Substitutions in an antibody Fv against ATPase inhibitor subunit zeta

The target was ATPase inhibitor subunit zeta from Inquilinus: MTSLDSRERAIEAAFQHDQETAFRIRTRRDRLLGFWAAELIGFAGAVADAYAADLVAEGVEQRQGSAIARKVRHDLAAHGVSLSAHRLGRKIDALERLARQQVMDESGALAKE

The starting Fv, its heavy and light chains each numbered sequentially, was: VH: QVQLQQSRAELARPGASVKMSCKASGYTSTFPLIQWVKQRPGQALEWIGYILITTGIAKNNQKFKDKATLTADKSSSTAYMQLSSLTSDDSAVYYCARPESLLIYWGQGTTLTVSS VL: DIVLTQSPAILSVTPGDSVSLSCRASQSVRNFLHWYQQRSHESPRLLITYATRLASGIPSRFSGNGSGTDFTLNINSVETEDFGMYFCQQAGSTPETFGGGTKLEIK

The predicted pose of the binder on its target:
Amino acid sequence: MTSLDSRERAIEAAFQHDQETAFRIRTRRDRLLGFWAAELIGFAGAVADAYAADLVAEGVEQRQGSAIARKVRHDLAAHGVSLSAHRLGRKIDALERLARQQVMDESGALAKE
Amino acid sequence: QVQLQQSRAELARPGASVKMSCKASGYTSTFPLIQWVKQRPGQALEWIGYILITTGIAKNNQKFKDKATLTADKSSSTAYMQLSSLTSDDSAVYYCARPESLLIYWGQGTTLTVSS
Amino acid sequence: DIVLTQSPAILSVTPGDSVSLSCRASQSVRNFLHWYQQRSHESPRLLITYATRLASGIPSRFSGNGSGTDFTLNINSVETEDFGMYFCQQAGSTPETFGGGTKLEIK
């Protein structure tokens, strides 16, 4: 293996790690959003857990950030909860910051062990 | 209206496995949750877990983690539960149930008898 | 796991009596408590959802109250068709759990 091949492998590994971290953050955000929306709708326990899992799965399939927001707004409206796109957007942004903090804290805790 | 049609009664030997089904129809929500419940005579009902028919995502009660395997077929709107390593304690009526809005719909039940 | 304790285990009454059945949770389930009737060899019949909401098609002689840990199912003027088993279900926490039941029987 040449030194050029080794450098290419290192660059690919770093890119893959960054993509994995971004995926973990988006997944955590969508799960947090799912529980938040479930609470507003009146779901709890296993039903709330299932709603959040369904939302995470939708986010993985769609890959578009706006698709998750539209789904949540639709689900809230269908259950009598009215929320503007702007207010939902601010909530999603807040949950993304929280998700990032949680994912980074977990990665830091594992590294220190 | 929501309907849950369960498969027919099963007779099995100890140590065997069985797979029962729950076909869902008539629901209006896009949230395709099916829950499974065990009822032994004279005992409280026990929650086994849930499955989302569209994705196959499932979660078991820890008590049933090694006993019950939940699967689904999206195209037929059917949830399945496989019970493994059967013992007489597995003899029970098994229900599927679907929460839909403010109501909960139940299947007719599948009776499993495990005898030597 | 949240334990649901139902009392009494057996309730003997004459048609026309009014009765109350108790369900107590070991920790709060908020209002995520459902009541069922089950006759021999039948699927559970949903009576009350979310502690107080009468399910579709259920006679108004049934009602529910309570929140948190203490819940009651009321049957005003018991009819002969009401005899059978009654149990509660909590859906506030995972795993969901069920009470052991109250048998309502004719005196």

All structures and binding outcomes here are computational predictions, and none comes from an assay.

Given heavy S101I, the model expected better binding than for the starting design. The CDR-H3 serine had made no lasting contact, whereas isoleucine settled against target I41, F43 and H79. The larger nonpolar side chain probably helped by covering this mostly hydrophobic patch. This candidate became the incumbent.

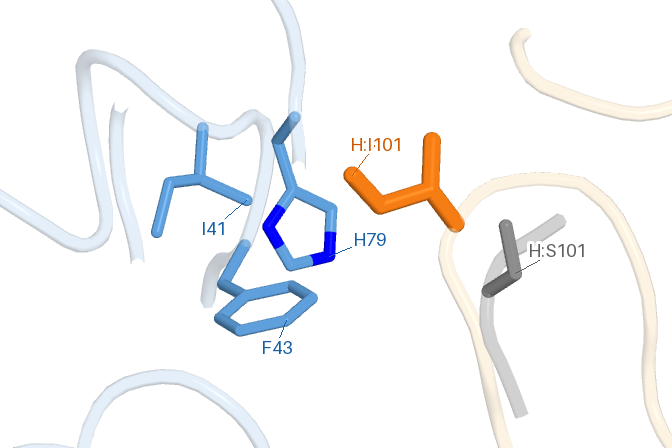
Heavy S101I beside target I41, F43 and H79, with the old side chain gray, the new one orange and target residues blue. The close-ups each come from a single predicted structure, whose polar contacts are dashed; the text counts only contacts that most of the models share.

For heavy F31P + light A91W + light E96M, the predicted outcome against the incumbent was a large loss. Heavy F31 had rested against target F43, V47, A50 and Y51, and light E96 against target A46, while light A91 only grazed the surface. The candidate could not be placed reliably, so losing the aromatic ring was a plausible but unproven cause.

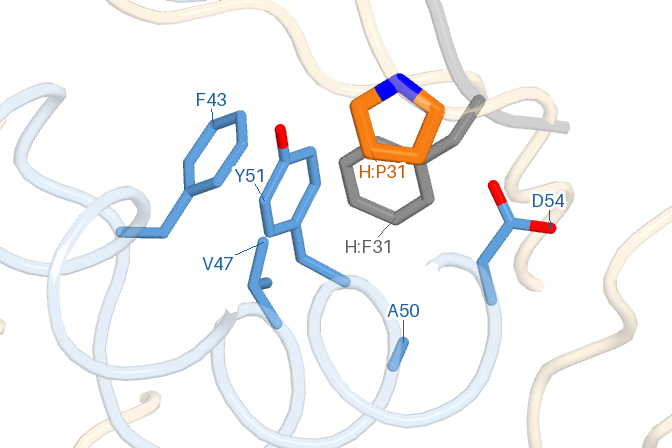
Heavy F31P with target F43, V47, A50, Y51 and D54.

Heavy F31Y + light S93G sharply decreased predicted affinity. Tyrosine hydrogen-bonded to target D54 but lost phenylalanine's contacts with target F43 and V47, suggesting that the hydroxyl drew the ring away from nonpolar partners. Light position 93 brushed target G45 before and after, though its contribution could not be separated.

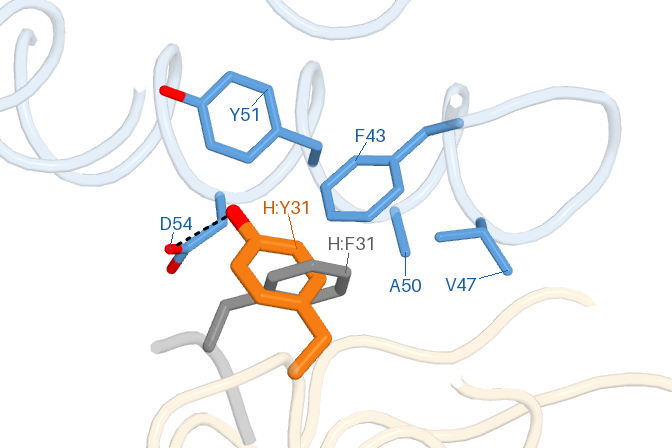
Heavy F31Y with target F43, V47, A50, Y51 and D54.

When heavy Y50F was applied, computed binding went down steeply. The ring lay against target A46, V47 and A50, but without its hydroxyl it no longer hydrogen-bonded to target D49. Phenylalanine's extra packing apparently did not make up for what tyrosine had supplied.

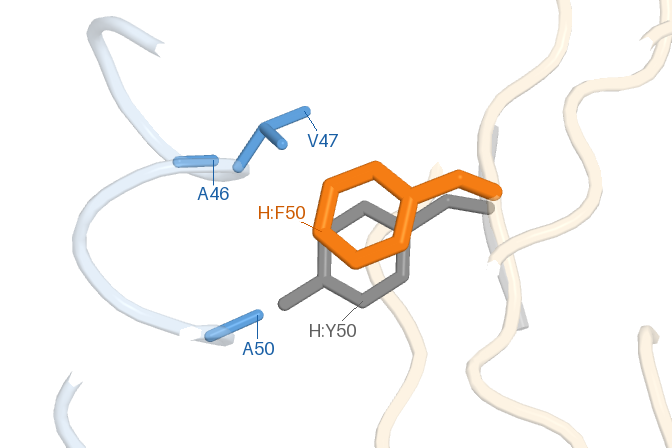
Heavy Y50F near target A46, V47 and A50, with the old binder overlaid on the new pose.

Given heavy Y50R + heavy K59N + light T94Y, the model expected greatly diminished binding. All three original residues had made polar contacts: heavy Y50 a hydrogen bond to target D49, heavy K59 a salt bridge to that aspartate, and light T94 a hydrogen bond to the target A46 backbone. No trustworthy structure emerged to show what their replacements did.

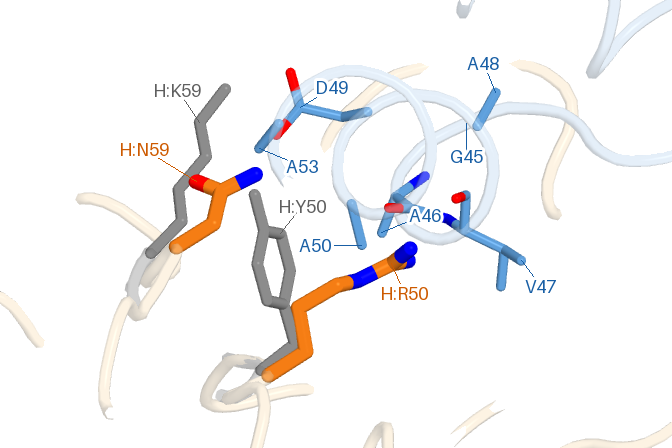
Heavy Y50R + heavy K59N overlaid on the earlier pose, near target A46, D49, A50 and A53.

For light F32Y + light G92P + light S93R, the modelled result was a large loss. The substituted positions kept their modest contacts around target A44 and G45. Elsewhere, light E96 replaced light T94 in bonding to the target A46 backbone, and heavy F31 left target V47. The cost may have been indirect, perhaps through proline reshaping CDR-L3.

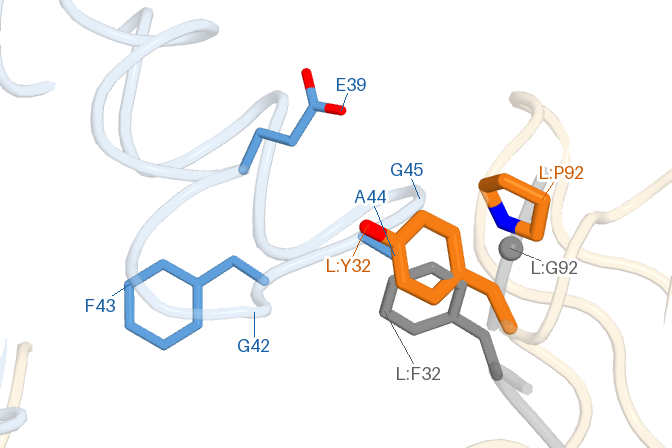
Light F32Y + light G92P near target F43, A44 and G45.

Heavy L33N greatly decreased predicted affinity. Leucine had nestled against target V47 and A50, and with asparagine the model found no dependable binding arrangement. The two side chains are similar in size, so the likely problem was a polar amide facing nonpolar residues.

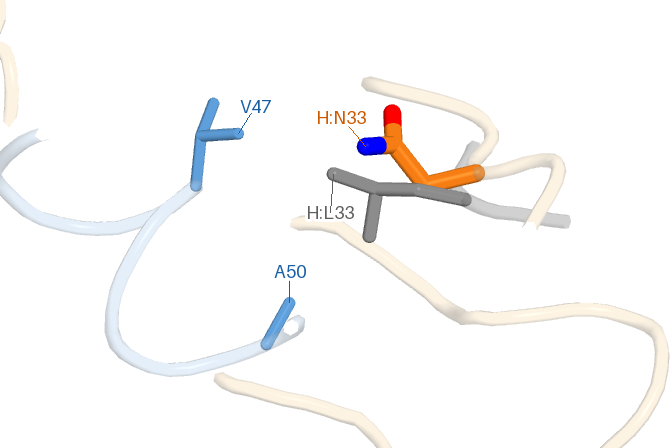
Heavy L33N overlaid on the earlier pose, beside target V47 and A50.

With heavy F31Y + heavy Y50F + light G92S applied, computed binding fell far below the incumbent's. Light S92 gained a backbone-to-backbone hydrogen bond with target G45. However, heavy Y31 again lost target F43 and V47, heavy F50 could not hydrogen-bond to target D49, and heavy I101 slipped off target I41 and H79. Those losses seemingly outweighed the new bond.

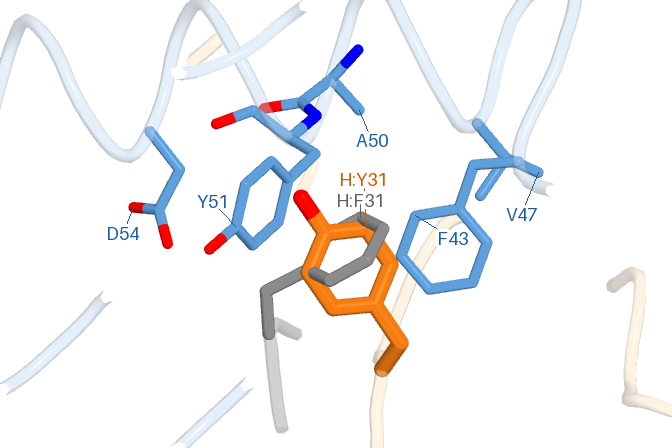
Heavy F31Y among target F43, V47, A50, Y51 and D54.

Given heavy P32R + heavy T55S, the model expected improved binding. Heavy position 32 made no stable contact before or after, and heavy S55 merely skimmed target A57, so direct contacts did not explain the gain. Heavy T30, however, acquired a hydrogen bond to target K71, possibly because removing proline let CDR-H1 adjust. Both substitutions were carried forward in the new incumbent.

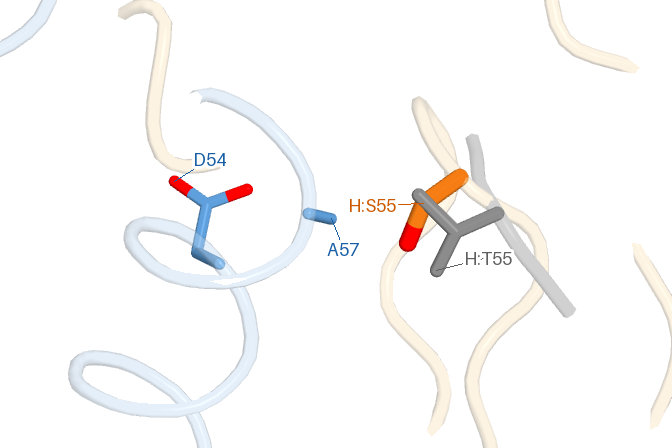
Heavy T55S with target D54 and A57.

For heavy L33Q + light A91I, the predicted outcome was a large loss. Glutamine replaced the leucine touching target V47 and A50, while isoleucine added bulk near target A44 and G45. No reliable complex resulted. This echoed heavy L33N, although the light substitution may also have contributed.

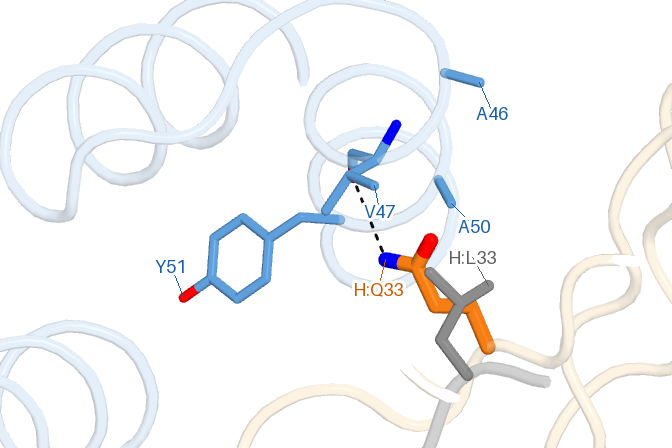
Heavy L33Q with target A46, V47, A50 and Y51.

Heavy F31Y + heavy Y50R + heavy S55Y strongly decreased modelled affinity. The candidate altered the ring covering target F43 and V47, removed the tyrosine bonded to target D49, and enlarged a residue beside target A57. Its placement was too uncertain to show which change mattered most.

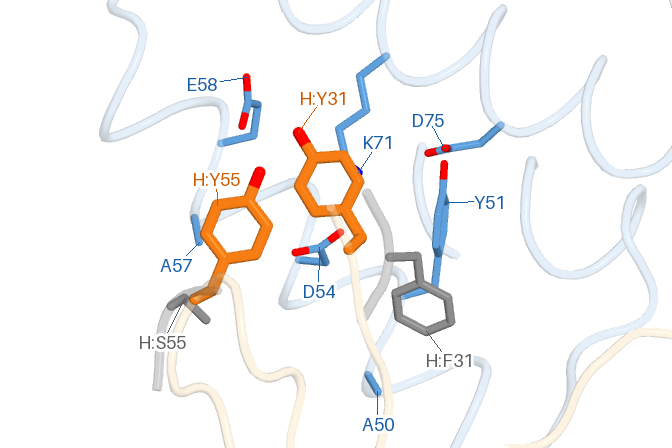
Heavy F31Y + heavy S55Y overlaid on the earlier pose, near target Y51, D54 and A57.

When heavy Y50W + heavy L103E + light G92D was applied, predicted binding went up. Tryptophan covered target A46 and A50, heavy E100 gained a hydrogen bond to target H79, and heavy I101 exchanged target H79 for G42. Heavy E103 made no persistent contact, and light D92 only grazed target G45. Notably, target D49 lost both its hydrogen bond from heavy position 50 and its salt bridge with heavy K59, so neither was indispensable. The larger ring may have compensated where phenylalanine could not, but no substitution was tested alone. All three entered the incumbent.

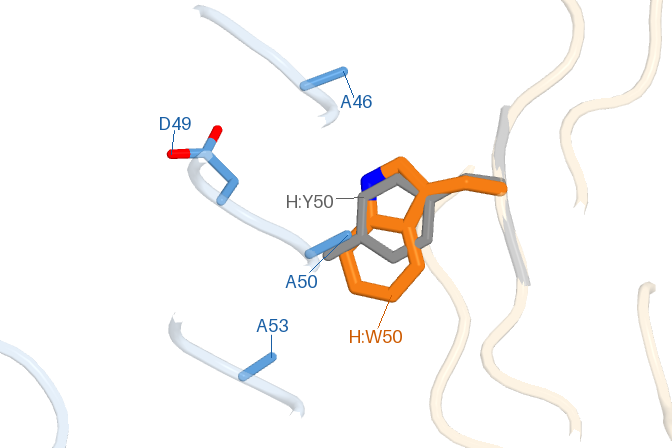
Heavy Y50W with target A46, D49, A50 and A53.

Given heavy F31R, the model expected much weaker binding. Phenylalanine had spanned target F43, V47, A50, Y51 and D54, whereas arginine reached only F43. The hydrogen bonds to target K71 and H79 also disappeared. A flexible, charged side chain seemed a poor match for this largely nonpolar surface.

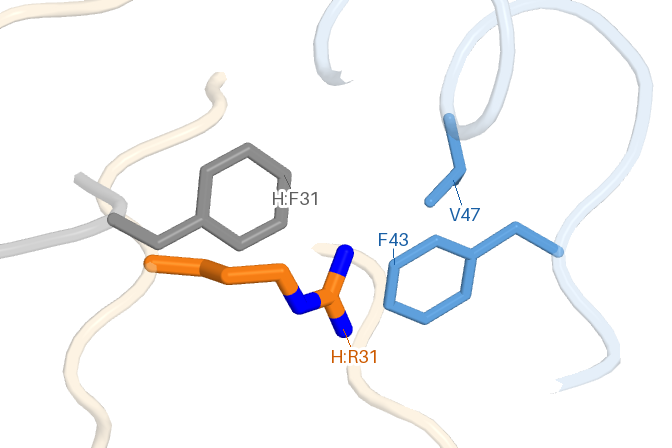
Heavy F31R near target F43 and V47, with the old binder overlaid on the new pose.

For heavy L33I + heavy L52Y, the computed outcome was a large loss. Heavy L33 had touched target V47 and A50, and heavy L52 target A53 and D54. Isoleucine's different branching or tyrosine's bulk could have spoiled the fit, but there was no credible structure to settle it.

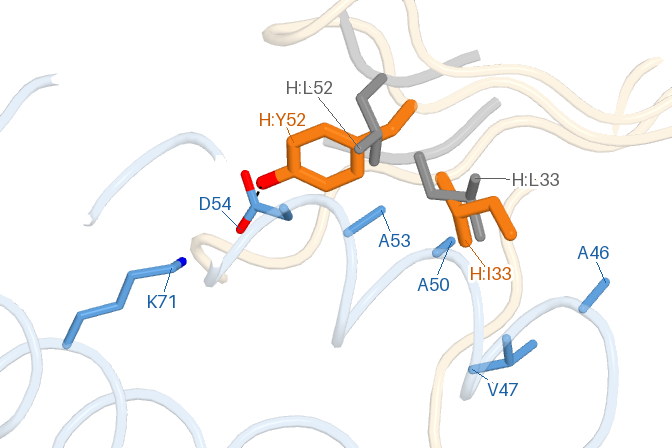
Heavy L33I + heavy L52Y near target V47, A50, A53 and D54.

Heavy T30N + heavy L52N + light T94D sharply reduced predicted affinity. Heavy N30 lost the bond to target K71, and heavy N52 traded packing for a hydrogen bond to target D54. Light D94 gave up the target A46 backbone bond and brought negative charge close to target D49, probably causing repulsion. Salt bridges from heavy K59 to target D49 and light R30 to target E39 formed without rescuing the candidate.

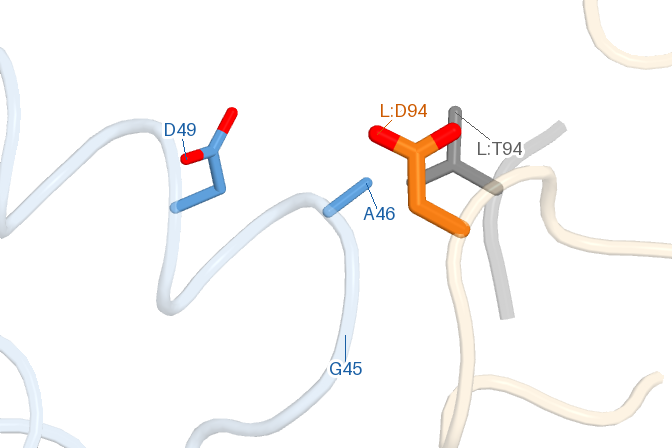
Light T94D with target G45, A46 and D49.

With heavy F31S + heavy L33M applied, modelled binding went down. Serine retained none of phenylalanine's contacts, while methionine kept target V47 and A50 and added A46. Heavy T30 moved against target F43 and H79, and heavy R32 formed a salt bridge with target D54. These rearrangements may have cushioned the loss of the ring.

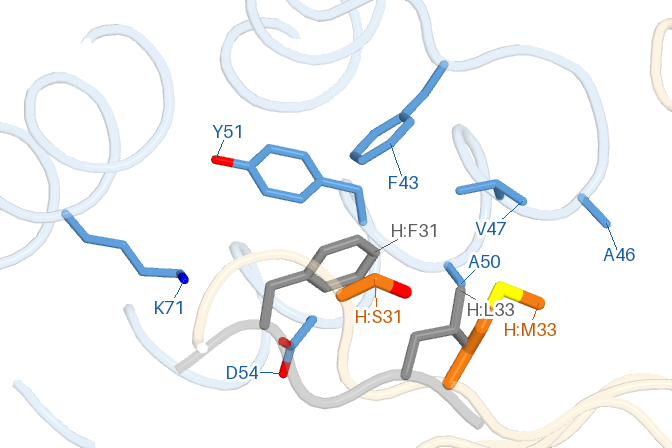
Heavy F31S + heavy L33M near target F43, A46, V47, A50 and Y51.

Given heavy L52R, the model expected greatly diminished binding. Leucine had lain against target A53 and D54, and arginine formed a salt bridge with the latter. Meanwhile, heavy F31 lost target A50 and D54, and heavy T30 lost target K71. The attractive charge pair apparently came at the expense of neighboring contacts.

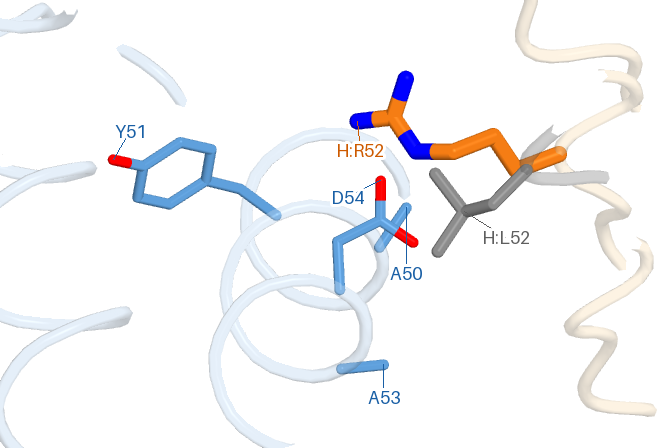
Heavy L52R with target A50, Y51, A53 and D54.

The best design combined heavy P32R + heavy Y50W + heavy T55S + heavy S101I + heavy L103E + light G92D. It had a confidently modelled interface and was predicted to bind far better than the start.

Its sequence was: VH: QVQLQQSRAELARPGASVKMSCKASGYTSTFRLIQWVKQRPGQALEWIGWILITSGIAKNNQKFKDKATLTADKSSSTAYMQLSSLTSDDSAVYYCARPEILEIYWGQGTTLTVSS VL: DIVLTQSPAILSVTPGDSVSLSCRASQSVRNFLHWYQQRSHESPRLLITYATRLASGIPSRFSGNGSGTDFTLNINSVETEDFGMYFCQQADSTPETFGGGTKLEIK

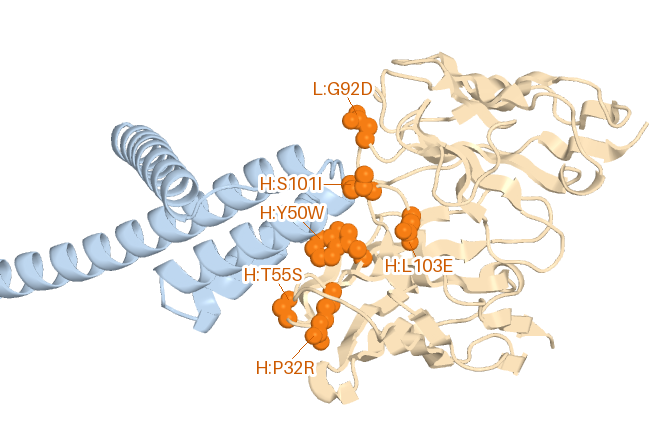
The final complex, with the target pale blue, the binder pale orange and side chains differing from the start as orange spheres.

Overall, the predictions favored nonpolar coverage of target I41, F43, A46, V47, A50 and Y51. That meant phenylalanine at heavy 31, leucine at heavy 33 and isoleucine at heavy 101, the only substitution shown to help alone. Heavy 50 suited tyrosine or, alongside its accompanying substitutions, tryptophan, and heavy 52 did best as leucine beside target A53 and D54. Around this core, the best design placed hydrogen bonds from heavy T30 to target K71, heavy E100 to target H79, and light Y50 and T94 to the backbone of target G42 and A46, respectively.

The predictions disfavored polar or charged replacements at heavy 31 and 33, phenylalanine at heavy 50 and arginine at heavy 52. Arginine at heavy 50 and aspartate at light 94 also looked unfavorable, though only in combinations. New salt bridges and hydrogen bonds did not pay off when heavy F31 lost part of its packing.